The target was the core-binding (CB) domain-containing protein from Actinocatenispora sera.

Target sequence: MFRDYAEQWMRGQTFDESTRESVEYRVRKHLYPMLGDRPLSKINPGLIRDWDRSLYDVLSASTRSVVFAHLRAILGAAVDDEKIVKNPCTARSVRQPRH

Starting antibody Fv, numbered sequentially along each chain: VH: QVQLPESGPRLVKPSETLSLTCSVSGESVTDSRYERTWIRQHPGKGLEWIGNILARTLTDYSPSLKTRLTISIDTSKNQFYLRLNSATAADTAVYYCARLLLFPLPGLENDDDMDVWGQGTTVTVSS VL: DIVMTQSPLSLPVTPGEPASISCRSSQSLVGPDDVTYLDWYLQKPGQSPQLLIYLVSRRASGVPDRFSGSGSGTYFTLKISRVEAEDVGVYYCMQSVKFPYTFGQGTKVEIK

In silico complex, binder last:
Amino acid sequence: MFRDYAEQWMRGQTFDESTRESVEYRVRKHLYPMLGDRPLSKINPGLIRDWDRSLYDVLSASTRSVVFAHLRAILGAAVDDEKIVKNPCTARSVRQPRH
Amino acid sequence: QVQLPESGPRLVKPSETLSLTCSVSGESVTDSRYERTWIRQHPGKGLEWIGNILARTLTDYSPSLKTRLTISIDTSKNQFYLRLNSATAADTAVYYCARLLLFPLPGLENDDDMDVWGQGTTVTVSS
Amino acid sequence: DIVMTQSPLSLPVTPGEPASISCRSSQSLVGPDDVTYLDWYLQKPGQSPQLLIYLVSRRASGVPDRFSGSGSGTYFTLKISRVEAEDVGVYYCMQSVKFPYTFGQGTKVEIK
């Protein structure tokens, strides 16, 4: 499950205490409700678009960017650990051009 | 429909362990949307958050109780538990279990996307 | 710990009149996600608490639109535009931005 991997990933980081608390807060509050119970292999670009859209009216753009960066980092580590083949956060349909 | 009945002994002797069970029906006790929470209300007083567990292992405890407190989950029974060691008369209260929504998703207007509290159980700590 | 202070603690009301309850926090309730985690609960006589308002101003499912919440930072208000007899009970504000989660002392609303 995404939640189990994300908790392992956060434990493995070299954050200072203040940063760790903030990252854990954002990951648990904003990634887990929609993504936490999903197998890593079932987190596809469509689900990420749905997840991002669910936060549009409740989080600022800057906060959404930070939370997205956490998701991308976690799933990037999952690629490195050979848990998934590719990072779905890098799909073209997930990252819109800035215009 | 989600239900969260509390159960356990209504009378506990001083120095013994206060133990309560919350039985979860209508959803998984490990659902990542919800903090499985214990809250108590002393006679004639307000509400006090005791602690919670998220998923299986992520516990947070009230600092005033943490040295005596354990909250745990049994996924096979779909239950979560409160254990409060070394009970005193000050622990006499109505105890509620609850699911507190970790973060509301769009459409919180339906019952699946809101906080739910049990009916409460009175525990008296007395000789 | 974040201390939550409600005012008034007792609020006798006449049905049909407006009512207002304030809640102050000893620290900002804005999280590292820029969201303000302030909720309101009602405990009707003989019942467990029920959620009325979450995230300062959002009404929970089934809550009538005569209930509204507002505020920011450290000061928040719950308003009832026209009190009905079924609105009696004890109202609590709660913060869920920082452990331990804490409640206000409660405001008892009763018909005078």

Every structure and binding outcome here was computed, not measured.

## Heavy L102F

Carrying heavy L102F, the binder was predicted to attach less firmly. This CDR-H3 residue kept its backbone hydrogen bond to target Lys29 and added packing against Arg28 and Lys29. Heavy Ser32, however, traded its packing on target Tyr32 for a backbone contact, so the bulky ring may have shifted the fit.

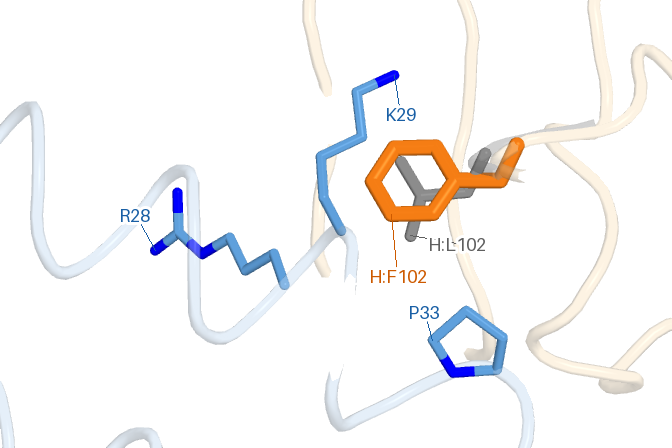
Heavy L102F near target Arg28, Lys29 and Pro33, with the old side chain gray, the new one orange and the target blue. Dashes in these pictures mark polar contacts in a single prediction; the discussion ignores those that don't recur across predictions.

## Heavy R56L + L102F

With heavy R56L + L102F, the complex was expected to form far less readily, and no reliable pose emerged. Heavy Arg56 had made a salt bridge with target Asp4, despite lying near the positive Arg3. Since L102F alone did less harm, losing that bridge may have deepened the drop.

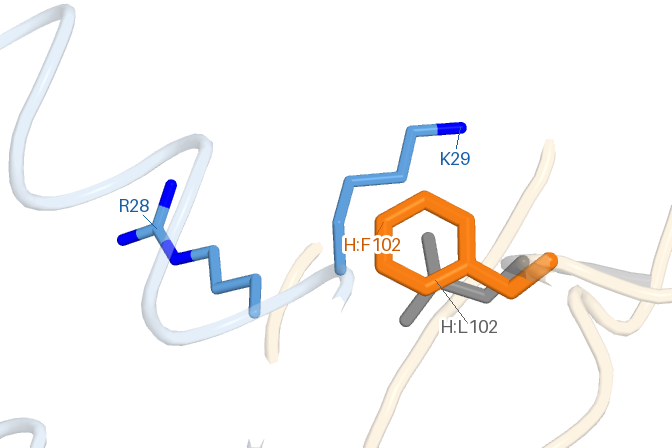
Heavy L102F beside target Arg28 and Lys29.

## Heavy L102Y + light D33G

Against the parent sequence, heavy L102Y + light D33G was computed to be far weaker, with no dependable placement. Light Asp33 had packed against target Tyr25 and His30 and hydrogen-bonded to His30 and, through a backbone contact, Thr63. Glycine removed that side chain, but the accompanying aromatic swap could also have hurt.

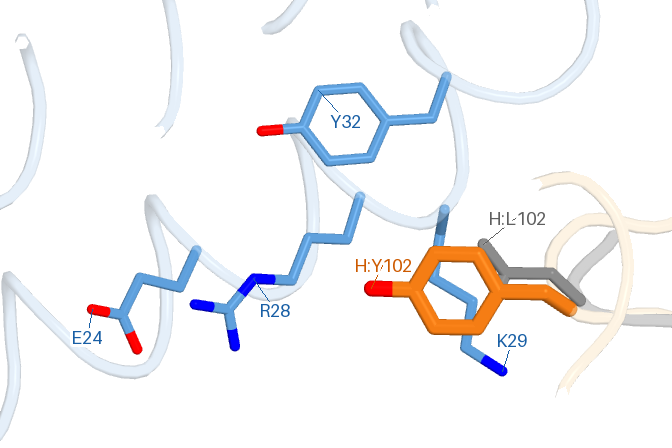
Heavy L102Y, overlaid on the earlier pose, near target Glu24, Arg28, Lys29 and Tyr32.

## Heavy P106I + light D34S

Carrying heavy P106I + light D34S, the binder was predicted to hold less firmly. Heavy Pro106 had rested on target Ser54, whereas isoleucine leaned on Val58. The shorter light Ser34 only grazed target Thr63, losing the aspartate's hydrogen bond. Either swap could have been responsible.

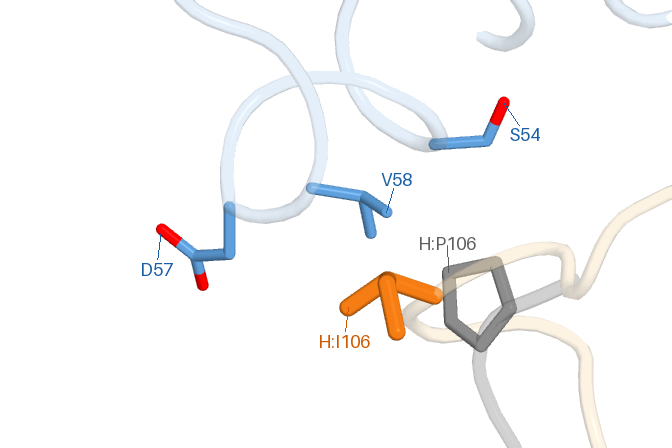
Heavy P106I near target Ser54, Asp57 and Val58.

## Light Y37F

With light Y37F, the complex was expected to form less readily. The ring still lay against target Tyr25 and Lys29, but light Asp33 lost its backbone hydrogen bond with target Thr63. Perhaps the tyrosine hydroxyl had helped position CDR-L1.

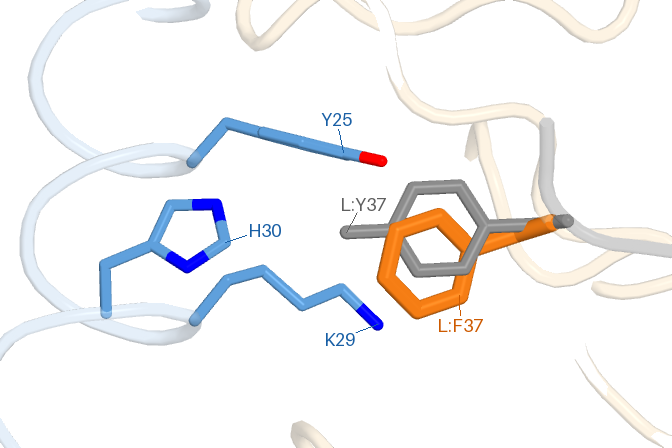
Light Y37F beside target Tyr25, Lys29 and His30.

## Light Y37W

Light Y37W was computed to be far weaker than the parent sequence, and yielded no trustworthy pose. The larger indole probably did not fit where tyrosine had met target Tyr25 and Lys29. Both ring size and hydroxyl thus seemed to matter.

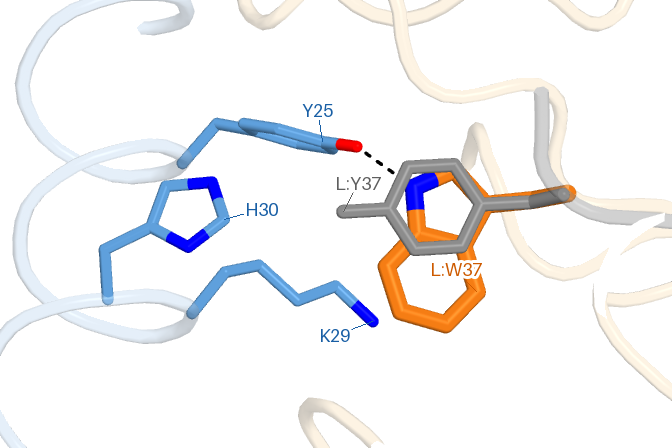
Light Y37W beside target Tyr25, Lys29 and His30.

## Heavy L102F + P106R

Carrying heavy L102F + P106R, the binder was predicted to attach less firmly. Heavy Phe102 again packed on target Arg28 and Lys29. Heavy Arg106 hydrogen-bonded to the backbone of target Arg53 and Ser54, but brought its positive charge close to Arg53. Although CDR-H3 gained contacts, heavy Ser32 lost some with target Tyr32 and Asp37.

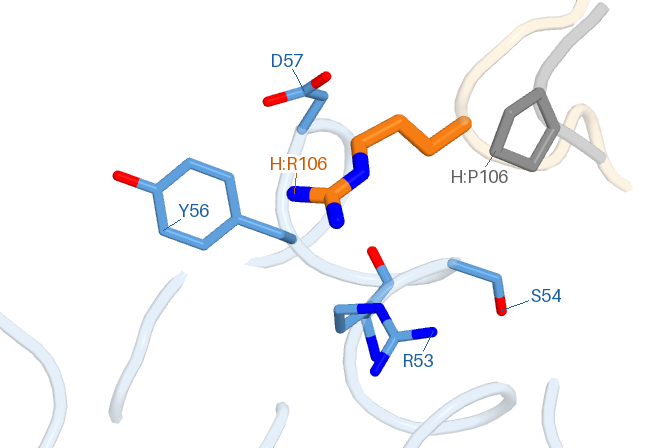
Heavy P106R near target Arg53, Ser54, Tyr56 and Asp57.

## Heavy D31S

With heavy D31S, the complex was expected to form more readily. The aspartate in CDR-H1 had sat close to target Asp37, and neutral serine, which hardly touched it, presumably relieved the repulsion. Backbone hydrogen bonds also appeared from heavy Thr30 to target Arg3 and from light Val97 to target Tyr25. This variant became the parent sequence.

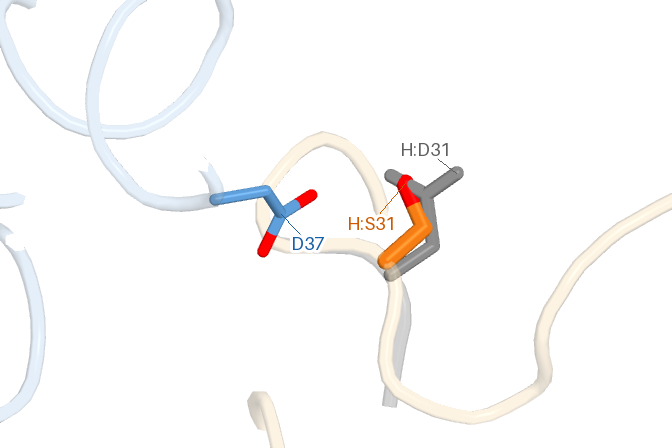
Heavy D31S beside target Asp37.

## Heavy T30I + L108Y

Heavy T30I + L108Y was computed to be roughly equivalent to the parent sequence. Heavy Ile30 gave up the backbone hydrogen bond to target Arg3, while heavy Tyr108 packed on target Met34, where leucine had made no steady contact. Loss and gain may have cancelled, and neither swap was kept.

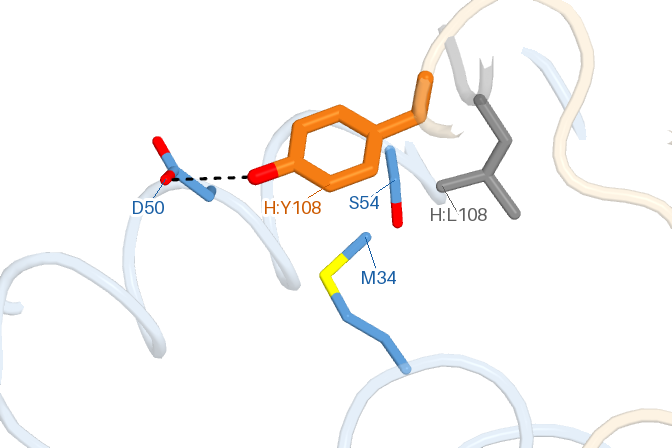
Heavy L108Y near target Met34, Asp50 and Ser54.

## Heavy F103M

Carrying heavy F103M, the binder was predicted to grip less firmly. Methionine still touched target His30 and Val58, but neighboring heavy Leu102 lost its packing on target Arg28 and Lys29. A rigid, flat ring probably braced CDR-H3 better than a flexible chain.

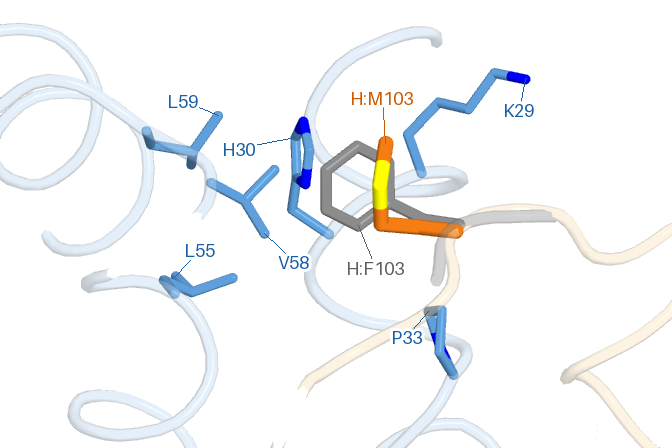
Heavy F103M among target Lys29, His30, Pro33, Leu55, Val58 and Leu59.

## Heavy P106L

With heavy P106L, the complex was expected to form about as readily. Proline by now rested on target Val58, and leucine did the same, so this nonpolar contact seemed tolerant. Heavy Phe103 and Leu108 gained packing, heavy Thr30 lost its bond to target Arg3, and the parent sequence stayed.

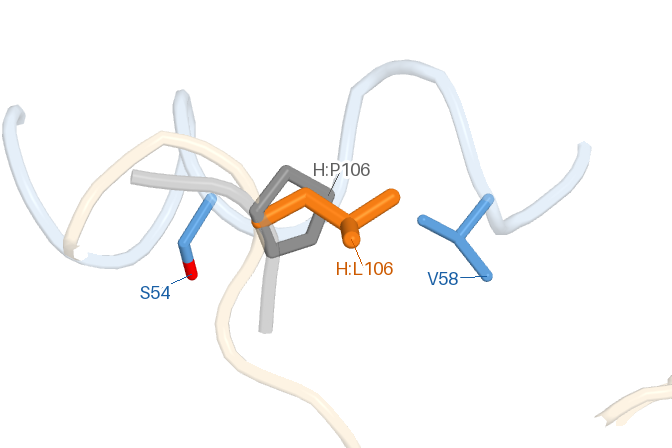
Heavy P106L beside target Ser54 and Val58.

## Heavy F103L + light D33Y

Against the parent sequence, heavy F103L + light D33Y was computed to be far weaker, without a credible pose. Both original residues had contacted target His30. This variant removed the ring on one side and the carboxylate on the other, so their effects could not be separated.

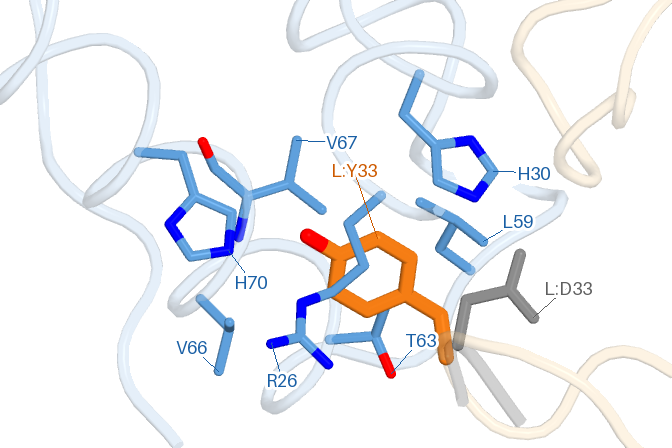
Light D33Y, overlaid on the earlier pose, near target Arg26, His30, Leu59 and Thr63.

## Heavy S32K + light D33Y

Carrying heavy S32K + light D33Y, the binder was predicted to attach far less firmly, and again could not be placed reliably. Heavy Ser32 had hydrogen-bonded to target Arg3 and Asp37 while nestling against Tyr32 and Gly36. Lysine may have crowded that site or repelled Arg3, though losing light Asp33 might have sufficed.

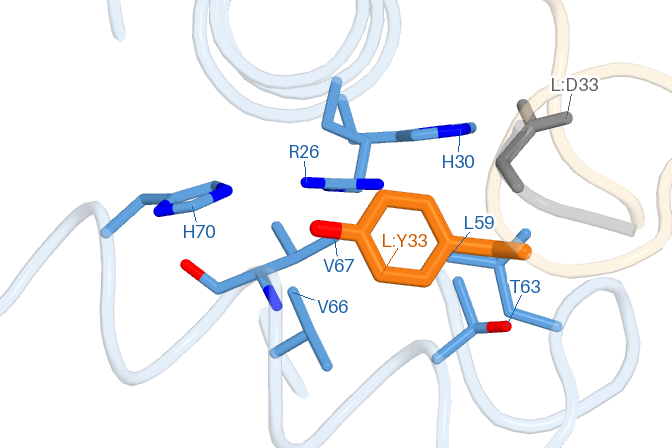
Light D33Y, superimposed on the earlier pose, among target Arg26, His30, Thr63 and Val67.

## Heavy A55G + L102V

With heavy A55G + L102V, the complex was expected to form more readily. Heavy Gly55 all but lost the alanine's contact with target Arg3. Heavy Val102 let go of target Arg28 but kept the backbone bond to Lys29 and the packing on Lys29 and Pro33, while heavy Phe103 reached target Leu55. A compact residue at heavy 102 may have seated the loop better, although neither swap was tested alone. Both passed into the new parent sequence.

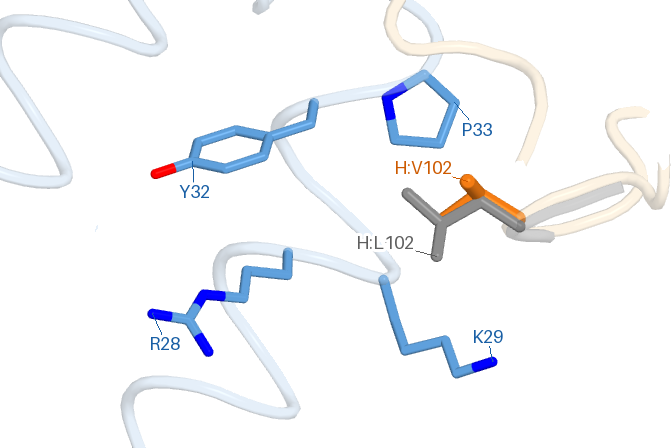
Heavy L102V near target Arg28, Lys29, Tyr32 and Pro33.

## Heavy S32F + light P32L

Heavy S32F + light P32L was computed to be far weaker than the parent sequence. Heavy Phe32 packed on target Arg3 and Tyr32 and kept the backbone bond to Asp37, but lost serine's other hydrogen bonds. Light Leu32 touched target Glu21 instead of Ser22, and light Tyr37 and Val97 lost contact with target Tyr25. The added bulk may have unsettled both patches.

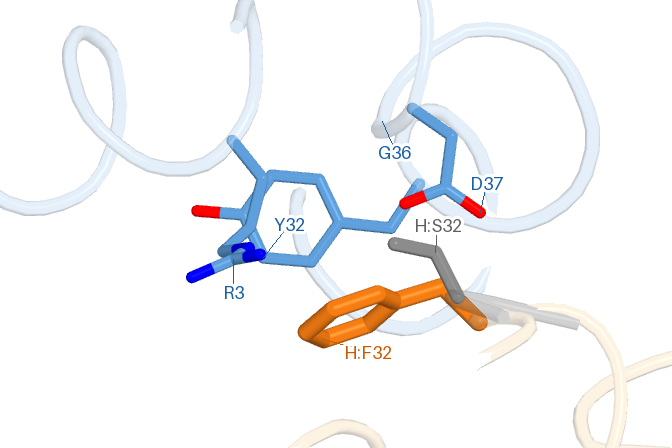
Heavy S32F among target Arg3, Tyr32, Gly36 and Asp37.

## Light D33S

Carrying light D33S, the binder was predicted to hold far less firmly, and no convincing pose remained. This variant finally isolated light Asp33. Even a small polar replacement failed, suggesting that its contacts with target Tyr25, His30 and Thr63 depended on the aspartate's charge or reach.

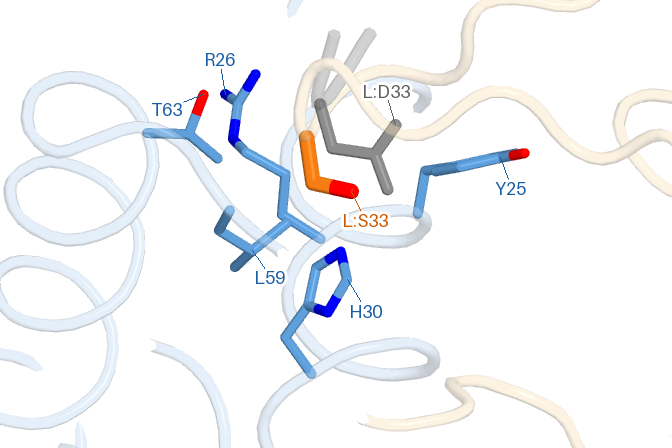
Light D33S, overlaid on the earlier pose, near target Tyr25, Arg26, His30, Leu59 and Thr63.

## Heavy S31N + light R58E

With heavy S31N + light R58E, the complex was expected to form less readily. Heavy Asn31, like serine, only brushed target Asp37. Light Arg58 had hydrogen-bonded to the backbone of target Asp57, whereas glutamate made no lasting contact. An acid near Asp57 seemed the likelier cause, though the swaps came together.

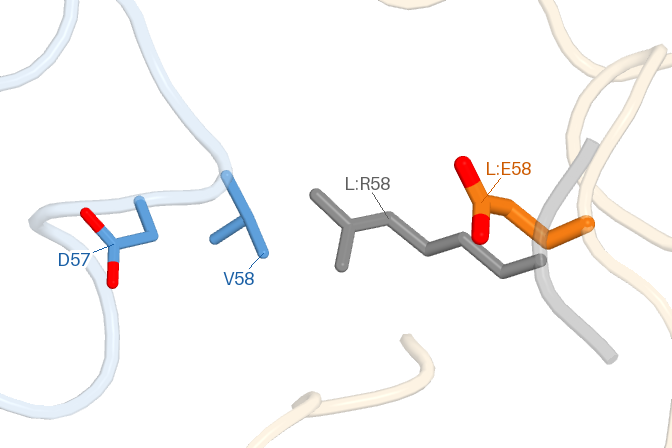
Light R58E near target Asp57 and Val58.

## What the predictions favored

The best design carried heavy D31S + A55G + L102V. It was predicted to bind far better than the start, with moderate confidence in its modelled interface.

Final sequence: VH: QVQLPESGPRLVKPSETLSLTCSVSGESVTSSRYERTWIRQHPGKGLEWIGNILGRTLTDYSPSLKTRLTISIDTSKNQFYLRLNSATAADTAVYYCARLLVFPLPGLENDDDMDVWGQGTTVTVSS VL: DIVMTQSPLSLPVTPGEPASISCRSSQSLVGPDDVTYLDWYLQKPGQSPQLLIYLVSRRASGVPDRFSGSGSGTYFTLKISRVEAEDVGVYYCMQSVKFPYTFGQGTKVEIK

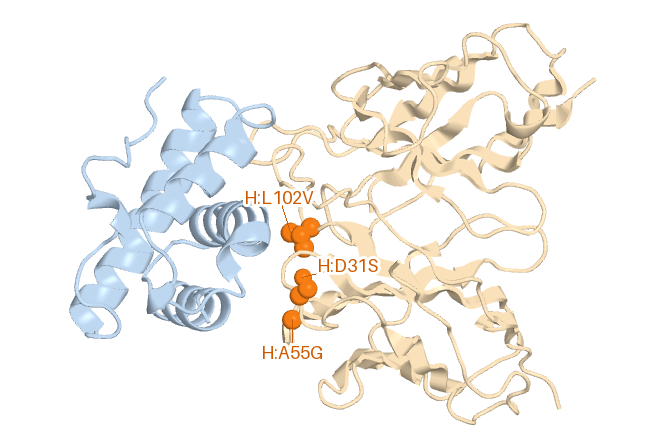
The final complex, with the target pale blue, the binder pale orange and side chains that differ from the start as orange spheres.

Along the target helix bearing Tyr25, Lys29 and His30, the predictions favored aspartate at light 33 for hydrogen bonding, tyrosine at light 37 and phenylalanine at heavy 103, which also covered target Leu55 and Val58. Heavy 102 appeared to suit a compact aliphatic residue, while heavy 106 accepted proline or leucine.

Near target Arg3 and Asp37, they favored a neutral residue at heavy 31 and, less certainly, a small hydrogen-bonding serine at heavy 32. Paired swaps also argued tentatively for keeping proline at light 32 and arginine at heavy 56 and light 58, although the heavy 56 salt bridge was not among the final contacts.

The things to avoid were an acid beside target Asp37, an aromatic ring at heavy 102, and replacing light Asp33, light Tyr37 or heavy Phe103. Extra contacts from larger side chains did not by themselves improve predicted binding.